Substitutions in a nanobody designed against an ASCH domain-containing protein

The target was an ASCH domain-containing protein, possibly just one domain of it: MKYKVGDVVLVETFAGPKVHVRLKKRILKPKNGWGADGWDAQLIYKKEVDTLRKNGVPYKKDTKPVVFVFDWHIIKRKR

The starting design was a 113-residue nanobody (VHH): QVQLVESGGGLVQPGRSLRLSCAASGYILSNSETAWYRQAPGKQRELVASILVSGNTHYADSVKGRFTISRDNGKNTVYLQMNSLKPEDTAVYYCNVYGSGYWGQGTQVTVSS

Predicted starting complex, target first:
């Protein structure tokens, strides 16, 4: 298994900026359902949250939100 | 206001090719991930392919090796090249800009003898 809960990964967000997240929960696509496999993942670095806010993502200042990422958004494990 | 218009669908024989286009107005497609979805009668909508801002692509297993998603930034258009079409590919095809909630009206692809 390539990734697991707790891993810190670099992802490309849908808006373009690449950010680091900690994987929190594996989310599997429903059989014959909408969507695709991915993760609930928590943003780690304040500077990257600020970058996303500047790109129009409406996160509250000084928070580290949990976001959904598709498997194909993951570029590499940080550690 | 964002509008997405799909085109290029049609009736074709198995083994043939079609190229779908998704033209956008009111939004620059290179600023967000764009995806193609399809919905066959009696089934839920499914992801077919997506293209990220970086240009990286992703495909559903059922279409890998046969379909190619691409983007022409000069024309503000995303394409789906569909080769080696099968009856199972029969569906209405939709494009979507991720996170926008905007969908086109779809273009019908029918693959039949």
């Amino acid at each position: 298994m390539k990734y697991k809960v707790g891993d810190v990964v670099l992802v490309e967000t849908f808006a373009g900026p690449k950010v680091h997240v900690r994987l929190k929960k594996r989310i599997l696509k429903p059989k014959n359902g909408w969507g695709a496999d991915g993760w609930d993942a928590q943003l780690i670095y304040k500077k990257e949250v600020d970058t996303l806010r500047k790109n129009g993502v409406p996160y509250k200042k000084d928070t580290k939100p949990v976001v959904f990422v598709f498997d194909w958004h993951i570029i590499k494990r940080k550690r | 206001q964002v509008q997405l218009v799909e085109s290029g669908g049609g009736l074709v024989q198995p083994g043939r090719s079609l190229r779908l286009s998704c033209a956008a107005s009111g939004y620059i497609l290179s600023n967000s991930e764009t995806a193609w979805y399809r919905q066959a009668p009696g089934k839920q909508r499914e992801l077919v392919a997506s293209i990220l801002v970086s240009g990286n692509t992703h495909y559903a297993d059922s279409v890998k090796g046969r379909f190619t998603i691409s983007r022409d930034n000069g024309k503000n258009t995303v394409y789906l090249q569909m080769n080696s079409l099968k009856p199972e590919d029969t569906a209405v095809y939709y494009c979507n800009v991720y996170g926008s909630g905007y969908w086109g009206q779809g273009t019908q692809v029918t693959v039949s003898s």

No binding measurements enter into this, and every structure and effect is a prediction. Residues are numbered sequentially along each chain, without an antibody numbering scheme.

The nanobody initially sat with CDR1 residues S32 and E33 against target F14, and E33 also reached target W72 and H73. CDR2 touched target E12, G16 and W72, while Y98 in CDR3 lay on target F14 and F70. From the framework, Y37 met target W34 and L47 met target W72. Each variant was made from the running best and compared with it.

1. E33D shortened a CDR1 glutamate that shared a backbone hydrogen bond with target F14, packed against F14 and H73, and hydrogen-bonded to W72 and H73. The predicted effect was to reduce binding sharply, and no reliable pose emerged. Aspartate keeps the charge, so the likely problem was reach.

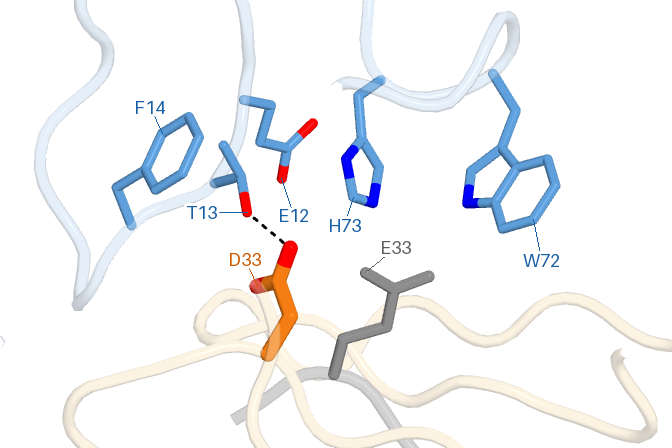
E33D near target E12, T13, F14, W72 and H73, with the old side chain gray, the new one orange and target residues blue. Dashes in these pictures mark polar contacts in a single prediction; some don't hold up in repeat predictions, and the text doesn't count them.

2. G99F put an aromatic ring on a CDR3 glycine that only grazed target F14. Modelled binding came out about equal to the running best. The ring rested on F14, apparently adding too little to matter, and the glycine stayed.

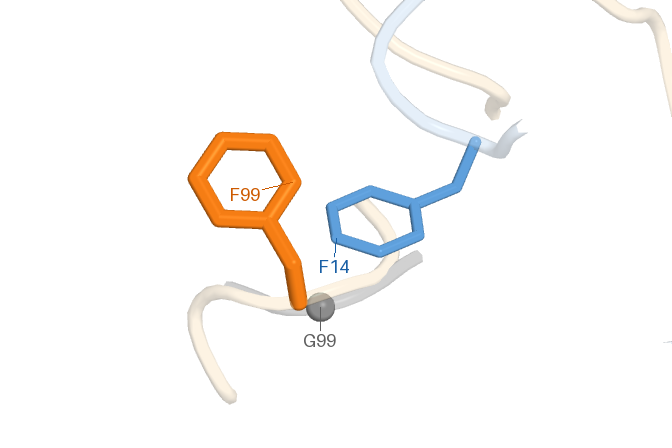
G99F beside target F14.

3. E33S placed a small hydroxyl where the glutamate had engaged target F14, W72 and H73. Modeling suggested that the binder lost much of its affinity, and its placement became uncertain. Serine can form hydrogen bonds, but probably could not span this distance.

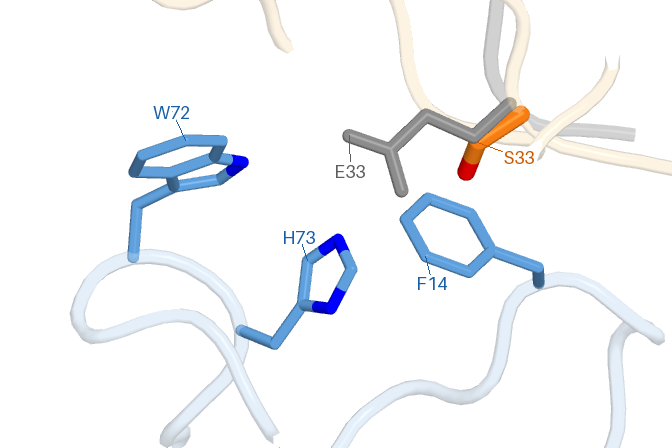
E33S with target F14, W72 and H73.

4. Y98P replaced the CDR3 tyrosine lying on target F14 and F70. Set against the running best, its predicted binding was superior, and it was carried forward. The proline touched F14 but not F70, so extra contact did not explain the gain. It may have stiffened the loop or relieved crowding.

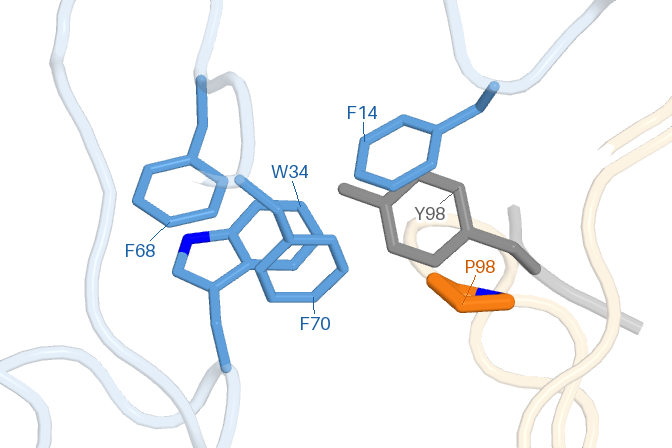
Y98P among target F14, W34, F68 and F70.

5. G99F was tried again, now next to P98, where the glycine just brushed target W34. Computed recognition of the target improved, making this the running best. F99 nestled among target F14, W34, F68, F70 and H73, a good setting for an aromatic ring. Binder S32 gained packing against F14, while P98 lost it. The same substitution had been neutral beside Y98, so the proline presumably freed space or turned the ring toward this cluster.

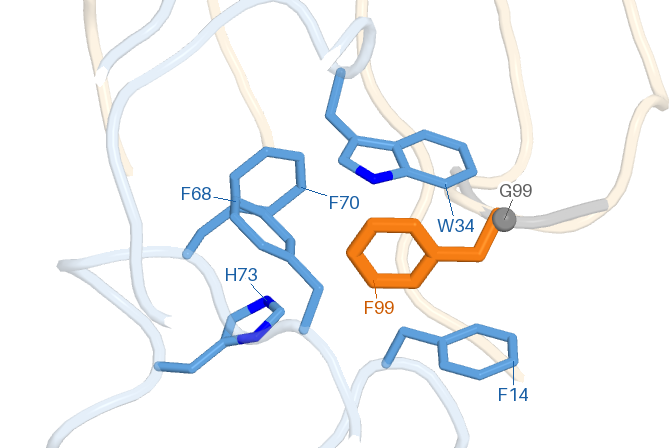
G99F among target F14, W34, F68, F70 and H73.

6. E33M swapped the glutamate contacting target F14, W72 and H73 for an uncharged side chain of similar length. This was predicted to reduce binding greatly, leaving no dependable pose. Taken with aspartate and serine, it suggested that the position needed both length and a polar, hydrogen-bonding tip.

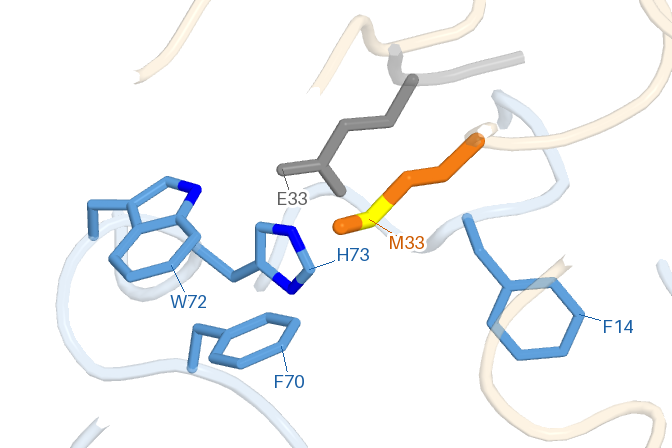
E33M near target F14, F70, W72 and H73.

7. H58V replaced a CDR2 histidine resting against target W72. Predicted binding came out far weaker than for the running best, with no well-defined complex. A short, branched valine may be a poor stand-in for a flat ring against tryptophan.

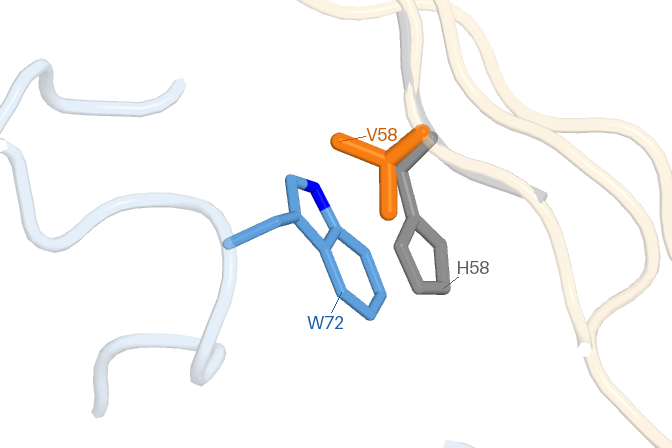
H58V laid onto the earlier design's pose, beside target W72.

8. S50M lengthened a CDR2 serine that also lay against target W72. Modeling suggested a large loss of affinity, and the binder could not be placed with confidence. Methionine often suits aromatic neighbors, but there may have been no room for it here.

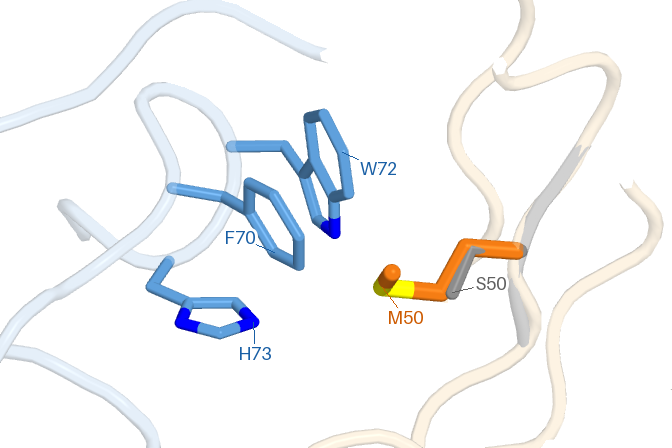
S50M superimposed on the earlier design's pose, with target F70, W72 and H73.

9. H58W offered target W72 a larger ring than the histidine that had touched it. Against the running best, computed binding was far inferior. The tryptophan contacted target A36 and W72, and binder L52 picked up target H73. However, binder Y37 lost its hydrogen bond to the target W34 backbone, and binder L47 lost its backbone bond with target G35 and its packing on F70. The bulk probably shifted the framework off the target, so histidine's advantage may lie in being both flat and compact.

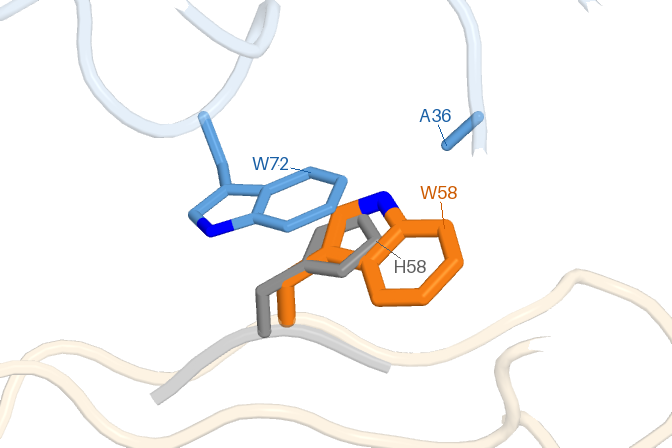
H58W with target A36 and W72.

10. L52N put a polar amide in place of the CDR2 leucine leaning on target E12. Predicted recognition was much poorer, and no trustworthy pose was found. Although glutamate is charged, its stem is hydrocarbon, and leucine probably covered that surface better.

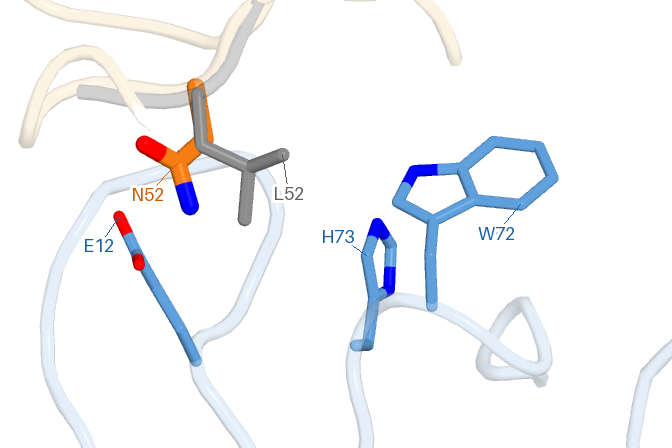
L52N overlaid on the earlier design's pose, near target E12, W72 and H73.

11. P98W returned an aromatic residue to CDR3, replacing the proline that by then sat against target F70. The modelled effect was a large reduction in binding. W98 touched target F14 and F70, but binder S32 lost its packing on F14, and binder L47 lost its contacts with target G35 and F70. As with tyrosine, a large ring here seemed to cost more in overall fit than it gained locally.

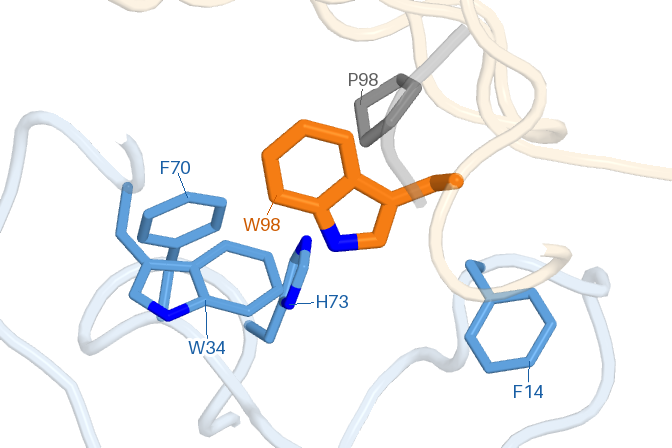
P98W among target F14, W34, F70 and H73.

12. S54A removed the hydroxyl from a CDR2 serine that hydrogen-bonded to target E12 through both backbone and side chain. Computed binding came out far weaker, without a convincing pose. Losing a donor to the glutamate was a plausible cause.

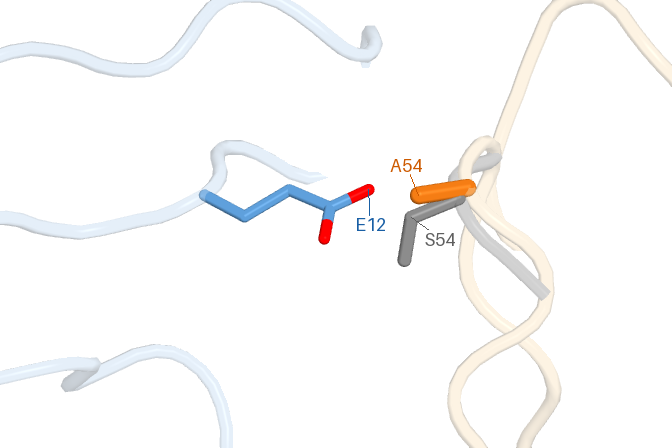
S54A placed on the earlier design's pose, next to target E12.

13. S50T added a methyl group to the serine against target W72. Modeling suggested that the binder lost a great deal of affinity, and its position was left unresolved. With the hydroxyl still present, this pointed to a tight space that tolerated little extra bulk.

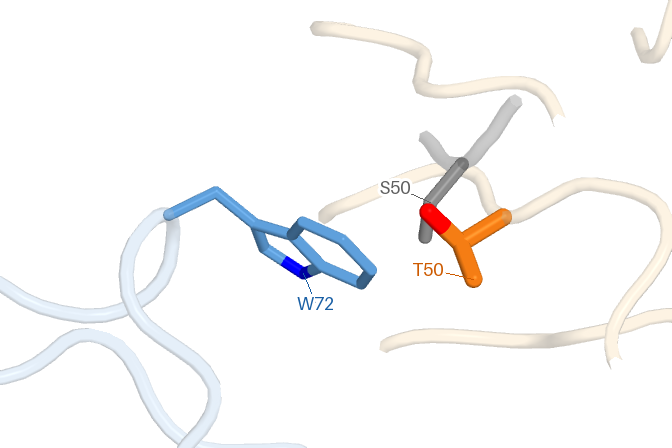
S50T beside target W72.

14. S32G stripped the side chain from a CDR1 serine packed against target F14. Its predicted binding was far inferior to the running best, and no clear binding mode remained. Besides losing that contact, glycine may have loosened the backbone next to binder E33.

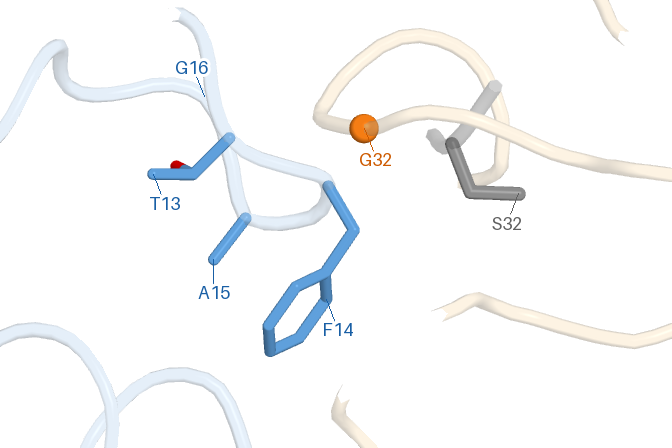
S32G alongside target T13, F14, A15 and G16.

15. S50G removed the serine side chain that touched target W72. Modelled recognition was much poorer, again with an uncertain pose. Crowding could not explain this one. Since smaller and larger residues both fared badly, serine seemed to fit the space closely.

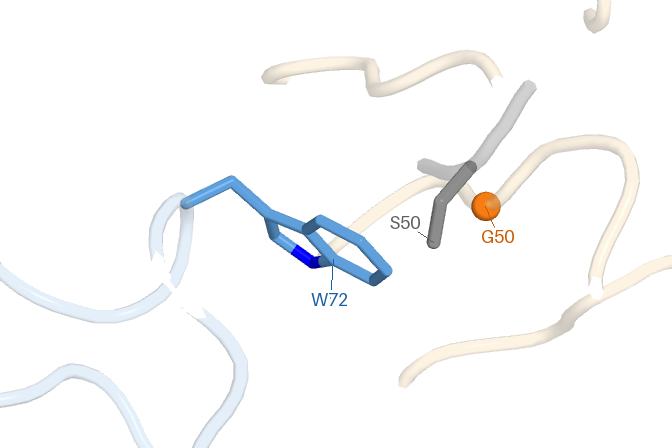
S50G beside target W72.

16. S54T added a methyl branch to the serine hydrogen-bonded to target E12. The predicted effect was to reduce binding severely, and the complex could not be modelled reliably. Alongside the alanine result, this suggested that the hydroxyl had to be both present and precisely oriented, which branching may have prevented.

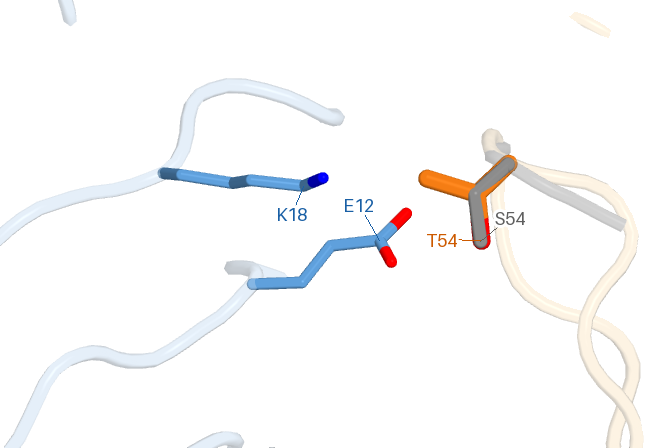
S54T laid over the earlier design's pose, with target E12 and K18.

17. S100T added a methyl group to a CDR3 serine that had no consistent contact with the target. Predicted binding came out stronger, and this became the running best. T100 packed against target F14, probably using its extra nonpolar surface to cover more of the ring.

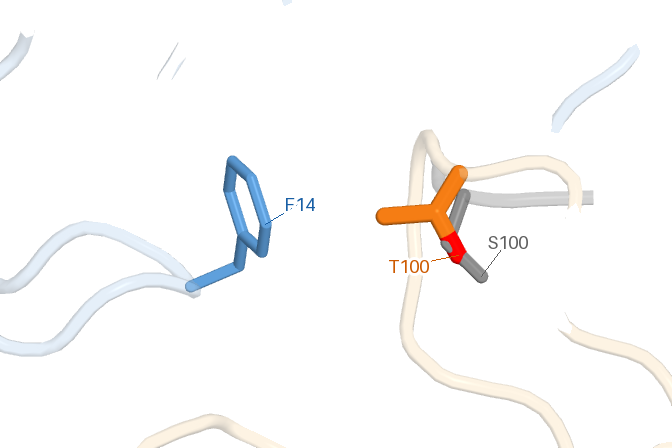
S100T next to target F14.

18. V53R introduced a long, positive side chain at a CDR2 valine that lay against target G16 and hydrogen-bonded to target E12 through its backbone. Modeling suggested a major loss of affinity, with no credible pose. Despite the nearby negative charge, arginine may have been too bulky to sit so close to the target's backbone.

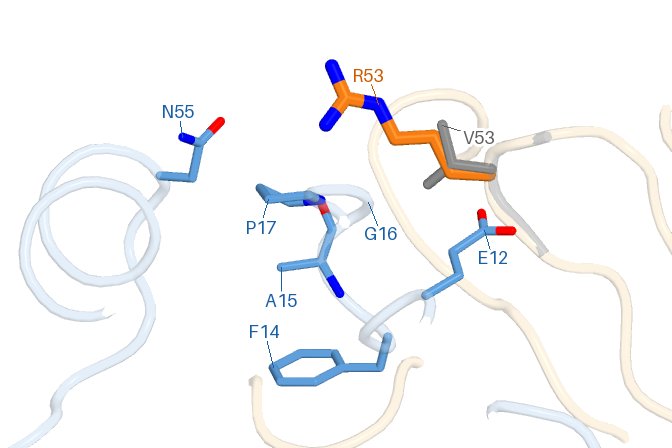
V53R set on the earlier design's pose, near target E12, F14, A15, G16 and P17.

The best design overall carried Y98P, G99F and S100T: QVQLVESGGGLVQPGRSLRLSCAASGYILSNSETAWYRQAPGKQRELVASILVSGNTHYADSVKGRFTISRDNGKNTVYLQMNSLKPEDTAVYYCNVPFTGYWGQGTQVTVSS

It was predicted to bind far better than the starting design, although confidence in its modelled interface was only moderate.

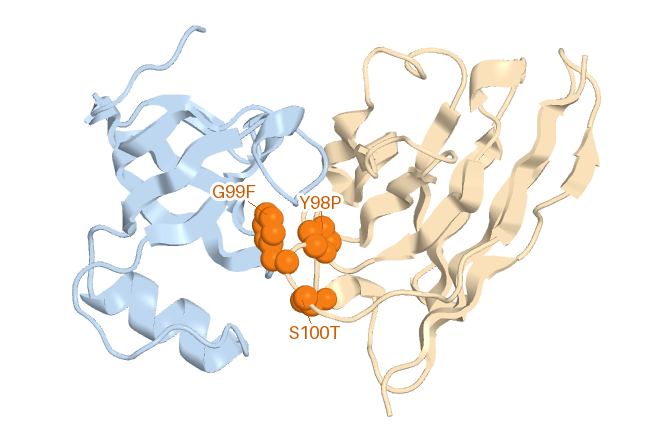
The whole final complex, with the target pale blue, the binder pale orange and side chains that differ from the start as orange spheres.

For this target, the predictions favored a CDR3 shaped to the aromatic cluster of F14, W34, F68, F70 and H73. That meant proline at binder position 98 rather than a large ring, phenylalanine at 99 with that proline in place, and threonine at 100 against target F14. In CDR1, they favored serine over glycine at 32, and a glutamate at 33 long enough to hydrogen-bond to target W72 and H73.

In CDR2, they favored the original residues: a small S50 and a compact, flat H58 against target W72, nonpolar L52 and V53 over target E12 and G16, and an unbranched hydroxyl at 54 for E12. The framework also contributed, with Y37 and L47 bonded to the target backbone at W34 and G35, and E46 forming a salt bridge with target K29, though none of these was varied. The predictions argued against shortening E33 or removing its polar tip, resizing S50 or S54, putting asparagine at 52 or arginine at 53, and placing tryptophan at 58 or 98, where new local contacts came at the expense of the framework's hold.